# Fitting an antibody to the toxin CcdB

How does an antibody grip a surface that mixes charge, exposed backbone and nonpolar side chains? This site on the bacterial toxin CcdB poses that problem, since polar groups that give up their water generally need new partners.

Target sequence: MARFDVFLGSGNAPYLLDVQANELSDLNTRVVVPLIPVSEAPKPAQALNPIFKVDGAQCVMVTQYLAAIPAKTLKKATCSLADRRDEITAALDLLFFGF

Starting antibody Fv: VH: EVKLEESGGGLVQPGGSMKLSCAASGFTFSDYYMNWVRQSPEKGLEWVAEILDKYYENAIYYAESVKERFTILRDDSKSSVYLQMNSLRAEDTGIYYCSRLQNTPSRGFGFGMDVWGAGTTVTVSS VL: DIQMTQSPTSLSASVGETVTITCRTSENVYSQFTWYQQKQGKSPQVLVYNAKNLADGVPSRFSGSGSGTQYSLKINSLQPEDFGTYYCQHLYGFPSTFGGGTKLEIK

Here is the predicted structure of the unmutated complex.
């Protein structure tokens, strides 16, 4: 698994975006952010909550819902958002540093 | 100078239709989510519908009480939002406001609807 | 849908008194929460956003507090211009519902 891989989630978070640095892959947890279809997501803010197409659906990265989960629960990635890394890291920076 | 102006209200019979318009000026309309909120003595303020901006594909949300009867639309080229109301009922009577909303990182996500129009009155009566 | 319970529905008070208006939400709204003031015949105006931040031009005698499912608006030393109707609203997802309102009247 690699940073910016997208995994299947469950319930209200059908997809999980891996945002943990690859240098920390030996930890037994991964920090993930849910990707939620735009019709079901909390009211978004453009810089904090970028939108991505996942399996044909437009999904919002709900950055403020990030969580650490057991690494073993992440199975095979369905896709990668590494080509959009600048938007993802900007959203995380906004959450943690306000800019 | 930031301004919203509603129009199109009036008297209509139950089961009838009416279209409200809201013209915006003095701000970059396409950056804002737009809302319709109505007010009656019985219920106070009641959120009706919201349409997001183009970035979020103009995603649309309705209150359950108006779902499938009302349609919100926006036209960014005219800086306008509309509310098409069909199958009107007595309980739809009230003052209809349009309002704008924008989440910004610097102000957080509970900034609220900072600009409202003066409202247009809809009366559903036989 | 997140239910909003605003109390009291009406409140009589004298100039100079301190009053508190409350809203309870059925779920955590994470301080995505706004208080509005509406004067007779006017449209609503934002008073407090993000639960605790005063909007520009709002006097410091207004204050918001709370988190999670309970939020309060406090008005210290009421002035004649403070009488009107107050509404709370959550902005956490959809629908973004309002409380039922509190009519603040001069005693």
């Amino acid at each position: 698994m690699a940073r910016f891989d997208v995994f299947l989630g469950s319930g209200n978070a059908p997809y999980l975006l891996d945002v943990q640095a690859n240098e920390l892959s030996d930890l037994n947890t991964r920090v993930v952010v849910p990707l939620i279809p735009v019709s079901e997501a909390p009211k978004p803010a453009q810089a904090l909550n970028p939108i991505f197409k996942v399996d044909g659906a437009q999904c919002v990265m709900v950055t403020q819902y990030l969580a650490a989960i057991p690494a073993k629960t992440l199975k095979k990635a369905t896709c990668s958002l590494a080509d959009r890394r600048d938007e993802i890291t900007a959203a995380l920076d906004l959450l943690f540093f306000g800019f | 100078e930031v301004k919203l102006e509603e129009s199109g209200g009036g008297l209509v019979q139950p089961g009838g239709s009416m279209k409200l318009s809201c013209a915006a000026s003095g701000f970059t309309f396409s950056d804002y989510y737009m809302n319709w909120v109505r007010q009656s003595p019985e219920k106070g303020l009641e959120w009706v519908a919201e349409i997001l901006d183009k970035y979020y594909e103009n995603a649309i949300y309705y209150a359950e009480s108006v779902k499938e009867r009302f349609t919100i639309l926006r036209d960014d080229s005219k800086s306008s939002v509309y509310l098409q109301m069909n199958s009107l009922r007595a309980e739809d009577t009230g003052i209809y406001y349009c309002s704008r909303l924008q989440n910004t990182p610097s102000r957080g996500f509970g900034f609220g609807m900072d600009v409202w129009g003066a409202g247009t009155t809809v009366t559903v009566s036989s | 849908d997140i239910q909003m319970t605003q109390s009291p529905t009406s409140l009589s008070a004298s100039v100079g008194e301190t009053v508190t208006i409350t809203c309870r939400t059925s779920e955590n709204v994470y301080s995505q929460f706004t208080w509005y003031q509406q004067k007779q015949g006017k449209s609503p105006q934002v008073l407090v956003y993000n639960a605790k931040n005063l909007a520009d031009g709002v006097p410091s005698r207004f204050s918001g507090s709370g988190s999670g499912t309970q939020y309060s608006l406090k008005i210290n030393s009421l002035q004649p211009e403070d009488f009107g109707t107050y509404y709370c609203q959550h902005l956490y997802g959809f629908p973004s519902t309002f409380g039922g309102g509190t009519k603040l009247e001069i005693k």

All structures and outcomes here are a structural model's predictions, plausible but unmeasured. Numbering is sequential along each chain. Each step modifies the incumbent, the best design so far, and its substitutions carry forward only if they improve on it.

## Step 1: heavy-chain Y33G

Heavy-chain Y33 rests against target K43 and hydrogen-bonds to the backbone of target P44. Does Y33G make a better binder?

Prediction: No, a far worse one. The model cannot place the antibody reliably. Glycine removes both ring and hydroxyl, probably leaving that target loop unsupported.

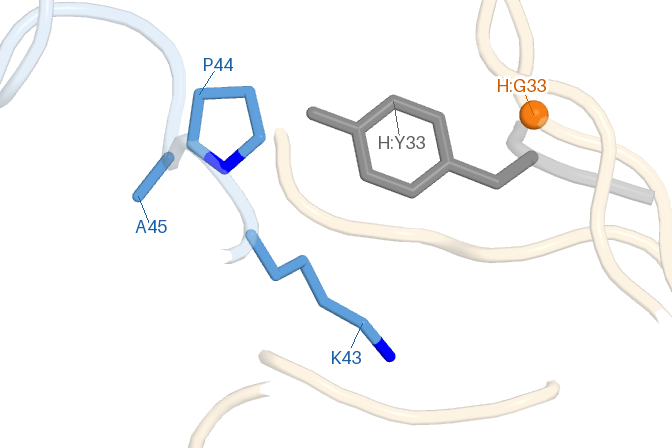
Heavy-chain Y33G, with the old side chain gray, the new residue orange, and target K43, P44 and A45 blue. In every panel, a dashed line is a polar contact in that particular model; the text goes by what most predictions agree on, which may be fewer bonds.

## Step 2: heavy-chain Y33K/E57K

Heavy-chain Y33 holds target K43 and P44, while heavy-chain E57 hydrogen-bonds to target Q58. Do lysines here damage the interface?

Prediction: Yes, binding likely suffers greatly. No dependable pose emerges. Positive charge near target K43 may be repelled, though either substitution could be responsible.

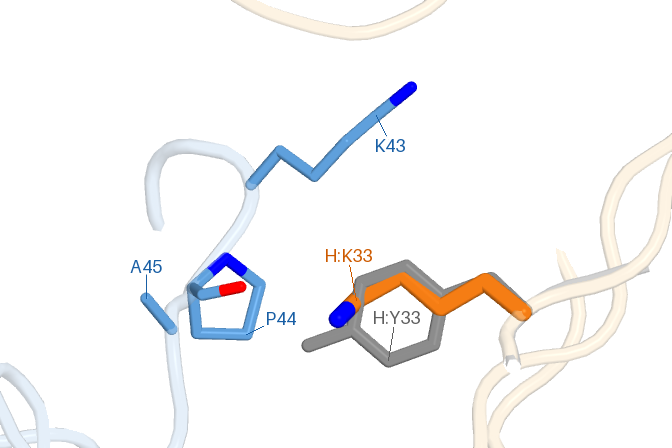
Heavy-chain Y33K overlaid on the earlier pose, with target K43, P44 and A45.

## Step 3: heavy-chain Y33S/F109S

Heavy-chain Y33 meets target K43 and P44, and heavy-chain F109 covers target A45 and L48. Does the double serine variant bind more tightly or more loosely than the incumbent?

Prediction: More loosely. Heavy-chain S33 makes no lasting contact, and S109 only grazes target K43. Heavy-chain Y55 also releases target I51, suggesting that the lost aromatic bulk unsettles the wider fit.

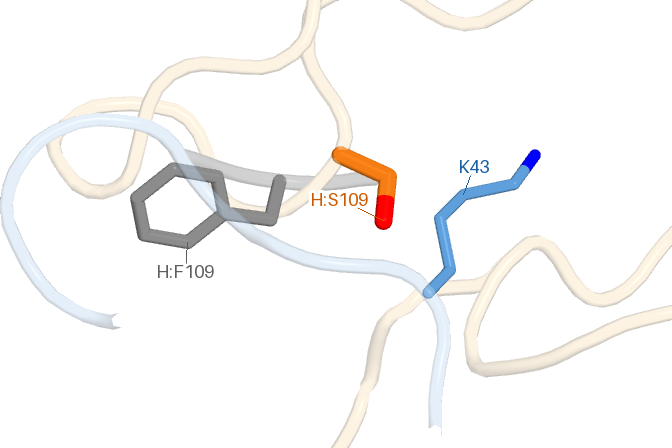
Heavy-chain F109S near target K43, with the old binder overlaid on the new pose.

## Step 4: heavy-chain F109W and light-chain Y92W

Heavy-chain F109 contacts target A45 and L48, and light-chain Y92 hydrogen-bonds to target Y65. Do tryptophans improve the binder?

Prediction: No, it is about the same. Light-chain W92 lies against target P42 and Y65, but heavy-chain W109 merely brushes the target, and heavy-chain N103 loses target P44 and A45. Gains and losses may cancel.

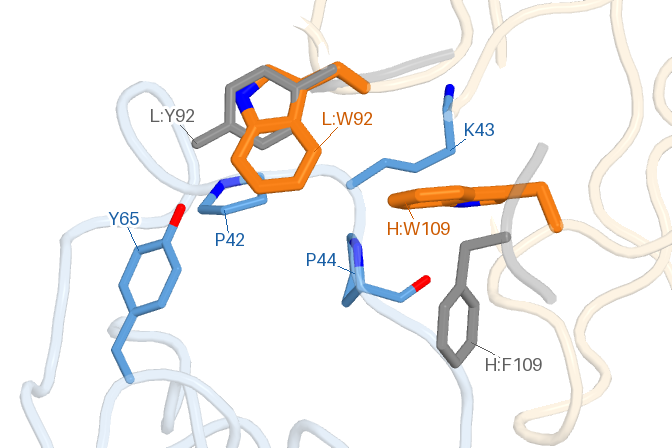
Heavy-chain F109W and light-chain Y92W with target P42, K43, P44 and Y65, the old binder overlaid on the new pose.

## Step 5: heavy-chain Y33F/E50D and light-chain F94L

All three original residues touch target K43, heavy-chain E50 through a salt bridge. Do these substitutions harm the interface?

Prediction: Yes, binding likely suffers. The pose becomes uncertain. Aspartate may be too short for the salt bridge, but its effect is not isolated.

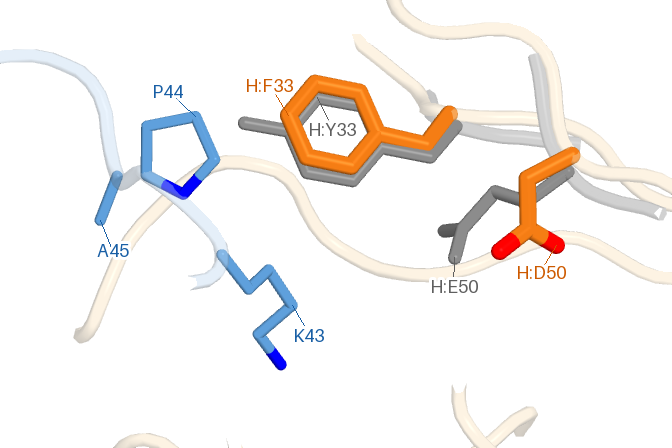
Heavy-chain Y33F/E50D with target K43, P44 and A45.

## Step 6: heavy-chain Y33F/Y55H and light-chain L91I

Heavy-chain Y33 and Y55 hydrogen-bond to the target backbone at P44 and I51 respectively, and light-chain L91 skims target K43. Is binding tighter or looser with these substitutions?

Prediction: Neither; it is about as tight. Both bonds go, but heavy-chain F33 still leans on target K43, and light-chain I91 still skims it. New contacts from heavy-chain D31 and T104 to target Q46 may compensate.

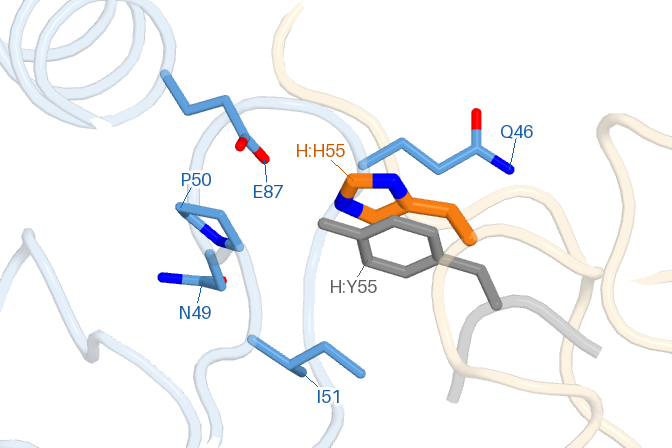
Heavy-chain Y55H with target Q46, N49, P50, I51 and E87.

## Step 7: heavy-chain N103D/P105L

Heavy-chain N103 bonds to the backbone of target P44 and touches A45, while heavy-chain P105 meets target L94. Does this pair make a better binder?

Prediction: Yes, and it becomes the incumbent. Heavy-chain L105 settles on target A45, while heavy-chain D103 makes only faint contact. Heavy-chain F111 gains target K43 and A45, and light-chain L91 closes on K43. Better nonpolar packing plausibly outweighs the lost bond.

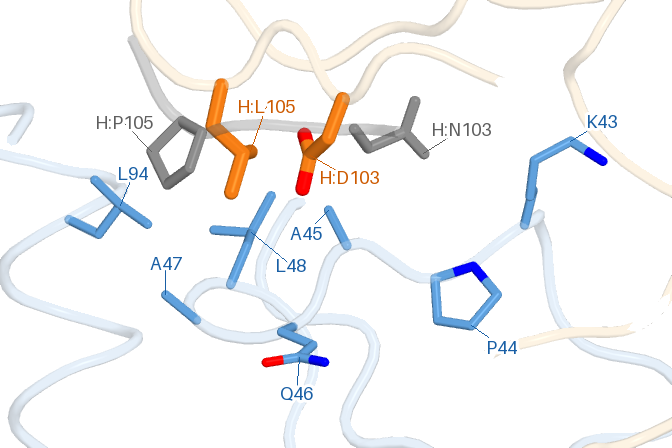
Heavy-chain N103D/P105L with target K43 through L48 and L94.

## Step 8: heavy-chain D53N and light-chain F33L/F94N

Heavy-chain D53 hydrogen-bonds to target Q46. Light-chain F94 lies against target K43, and light-chain F33 has no stable target contact. Do these substitutions damage the interface?

Prediction: No, they likely benefit binding, and all are kept. Heavy-chain N53 retains the bond, light-chain N94 hydrogen-bonds to target K43, and light-chain L33 stays out of contact. A polar partner for the lysine may help, although the credit cannot be divided.

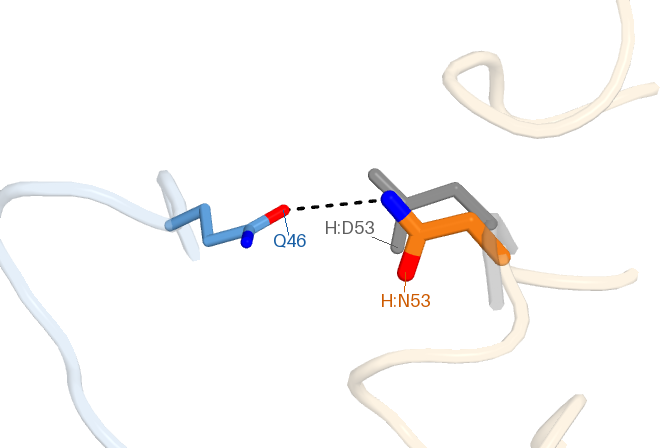
Heavy-chain D53N with target Q46.

## Step 9: heavy-chain L52E

Heavy-chain L52 sits against target P44. Does L52E bind more tightly or more loosely than the incumbent?

Prediction: Far more loosely. The glutamate scarcely touches the proline. A carboxylate is costly to strip of water, and a nonpolar ring probably offers little in return.

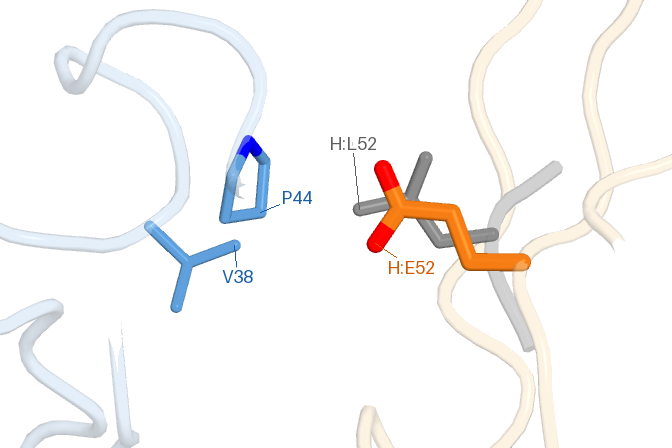
Heavy-chain L52E with target V38 and P44.

## Step 10: heavy-chain G112L

Heavy-chain G112 has no persistent contact with the target. Does leucine make a better binder?

Prediction: Yes, and this is the new incumbent. The leucine makes no lasting contact either. Elsewhere, heavy-chain L105 gains target L48 and heavy-chain S106 gains target F99, while heavy-chain Y56 loses its bond to the backbone of target Q46. The effect seems indirect, perhaps a reshaping or stiffening of CDR-H3.

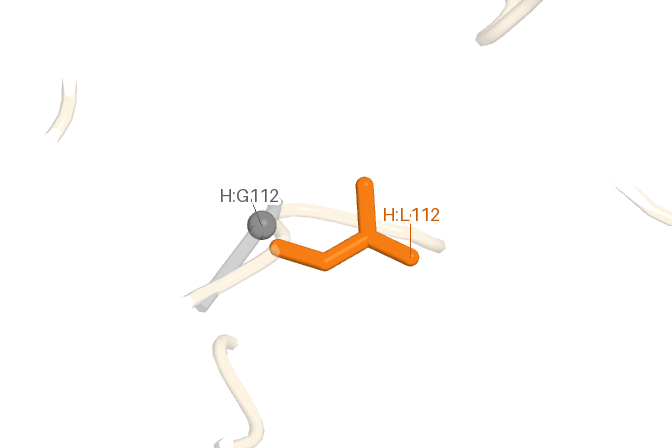
Heavy-chain G112L, with no target residue near enough to draw.

## Step 11: heavy-chain Y33W

Heavy-chain Y33 still holds target K43 and the P44 backbone. Does tryptophan harm the interface?

Prediction: Yes, binding likely suffers severely. The model finds no convincing arrangement, possibly because the larger ring does not fit.

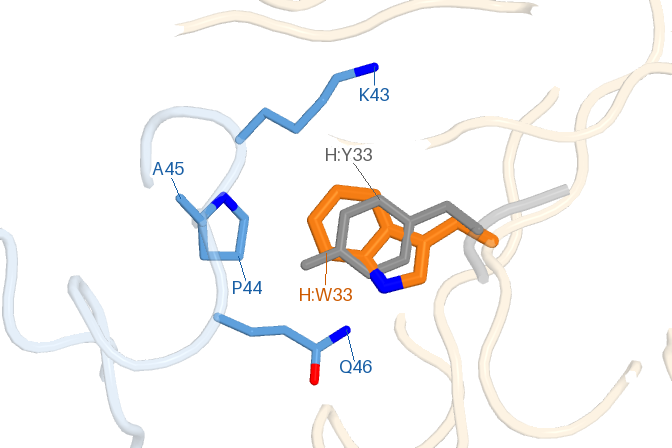
Heavy-chain Y33W with target K43 through Q46.

## Step 12: heavy-chain Y33F/F111I and light-chain N94T

Heavy-chain Y33 and F111 both meet target K43 and P44, with F111 also covering target A45. Light-chain N94 now only grazes target K43. Is this variant tighter or looser than the incumbent?

Prediction: Much looser, with no trustworthy pose. Since Y33F is tolerated in step 6, losing the heavy-chain F111 ring is a reasonable suspect, but the background and companion substitutions differ.

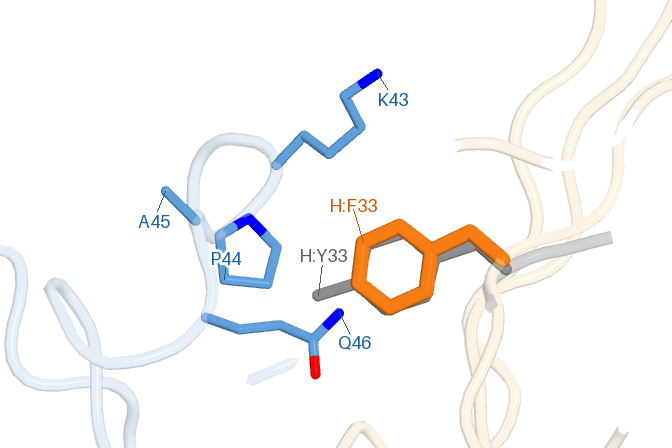
Heavy-chain Y33F with target K43 through Q46.

## Step 13: heavy-chain Y56W/F109Y

Heavy-chain Y56 nestles among target P44, Q46, I51 and V60 and bonds to the N49 backbone. Heavy-chain F109 touches target L48. Do these aromatic exchanges improve the binder?

Prediction: No, it is far worse. Heavy-chain W56 reaches target V38 but loses I51, V60 and the backbone bond, and heavy-chain A59 leaves target V38. Heavy-chain Y109 keeps its contact, so the tryptophan is the likelier cause.

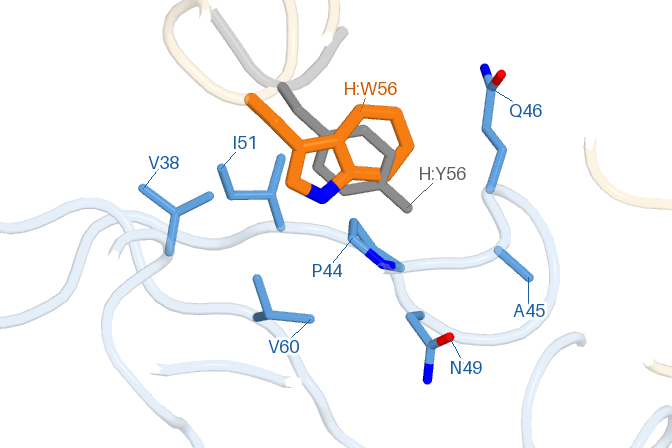
Heavy-chain Y56W with target V38, P44, Q46, N49, I51 and V60.

## Step 14: heavy-chain E50D/Y56R/L105S

Heavy-chain E50 pairs with target K43, heavy-chain Y56 bonds to target N49, and heavy-chain L105 covers target A45, L48 and F99. Does replacing them damage the interface?

Prediction: Yes, binding likely suffers greatly. Without a reliable pose, contacts cannot apportion the loss, but salt bridge, aromatic fit and nonpolar cover are all at risk.

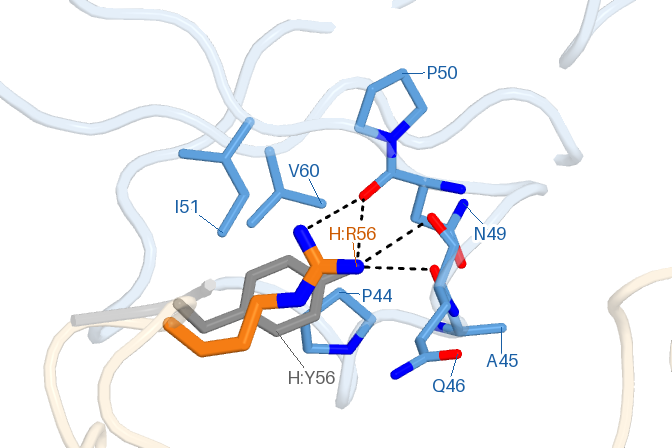
Heavy-chain Y56R with target P44, Q46, N49, I51 and V60.

## Step 15: heavy-chain Y33H/A59L

Heavy-chain Y33 engages target K43 and P44, and heavy-chain A59 touches target V38. Does this variant bind more tightly or more loosely?

Prediction: Far more loosely. Heavy-chain L59 reaches target V38 and S39, but heavy-chain H33 hardly meets target P44, and heavy-chain L52 loses it. The weakened hold on that proline probably dominates.

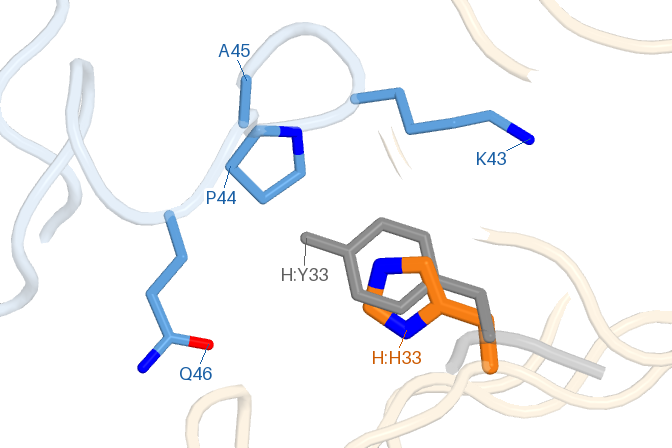
Heavy-chain Y33H with target K43 through Q46.

## What CcdB wants from a binder

The best design comes from step 10 and carries heavy-chain D53N/N103D/P105L/G112L and light-chain F33L/F94N. It is predicted to be far better than the start, with a confidently modelled interface.

Final sequence: VH: EVKLEESGGGLVQPGGSMKLSCAASGFTFSDYYMNWVRQSPEKGLEWVAEILNKYYENAIYYAESVKERFTILRDDSKSSVYLQMNSLRAEDTGIYYCSRLQDTLSRGFGFLMDVWGAGTTVTVSS VL: DIQMTQSPTSLSASVGETVTITCRTSENVYSQLTWYQQKQGKSPQVLVYNAKNLADGVPSRFSGSGSGTQYSLKINSLQPEDFGTYYCQHLYGNPSTFGGGTKLEIK

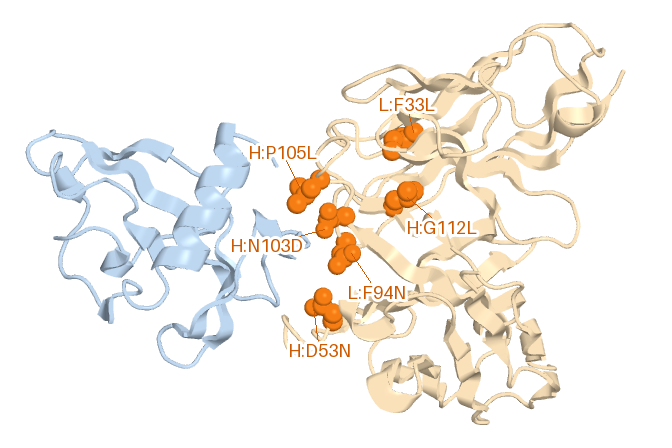
The final complex, with the target pale blue, the binder pale orange and the side chains that differ from the start as orange spheres.

The predictions favor enclosing target K43, P44 and A45 with heavy-chain side chains: tyrosine at 33, glutamate at 50 for the salt bridge, nonpolar leucine at 52 and probably phenylalanine at 111. Heavy-chain Y55, Y56 and Y61 add packing and bonds to the target backbone, while heavy-chain N53 and E57 supply polar partners for target Q46 and Q58.

They also favor CDR-H3 covering target A45, L48 and F99, with leucine at heavy-chain 105 and, indirectly, at 112.

They disfavor glycine or tryptophan at heavy-chain 33 and glutamate at 52. Less certainly, because these come only in combinations, they disfavor lysine, serine or histidine at heavy-chain 33, aspartate at 50, and tryptophan or arginine at 56.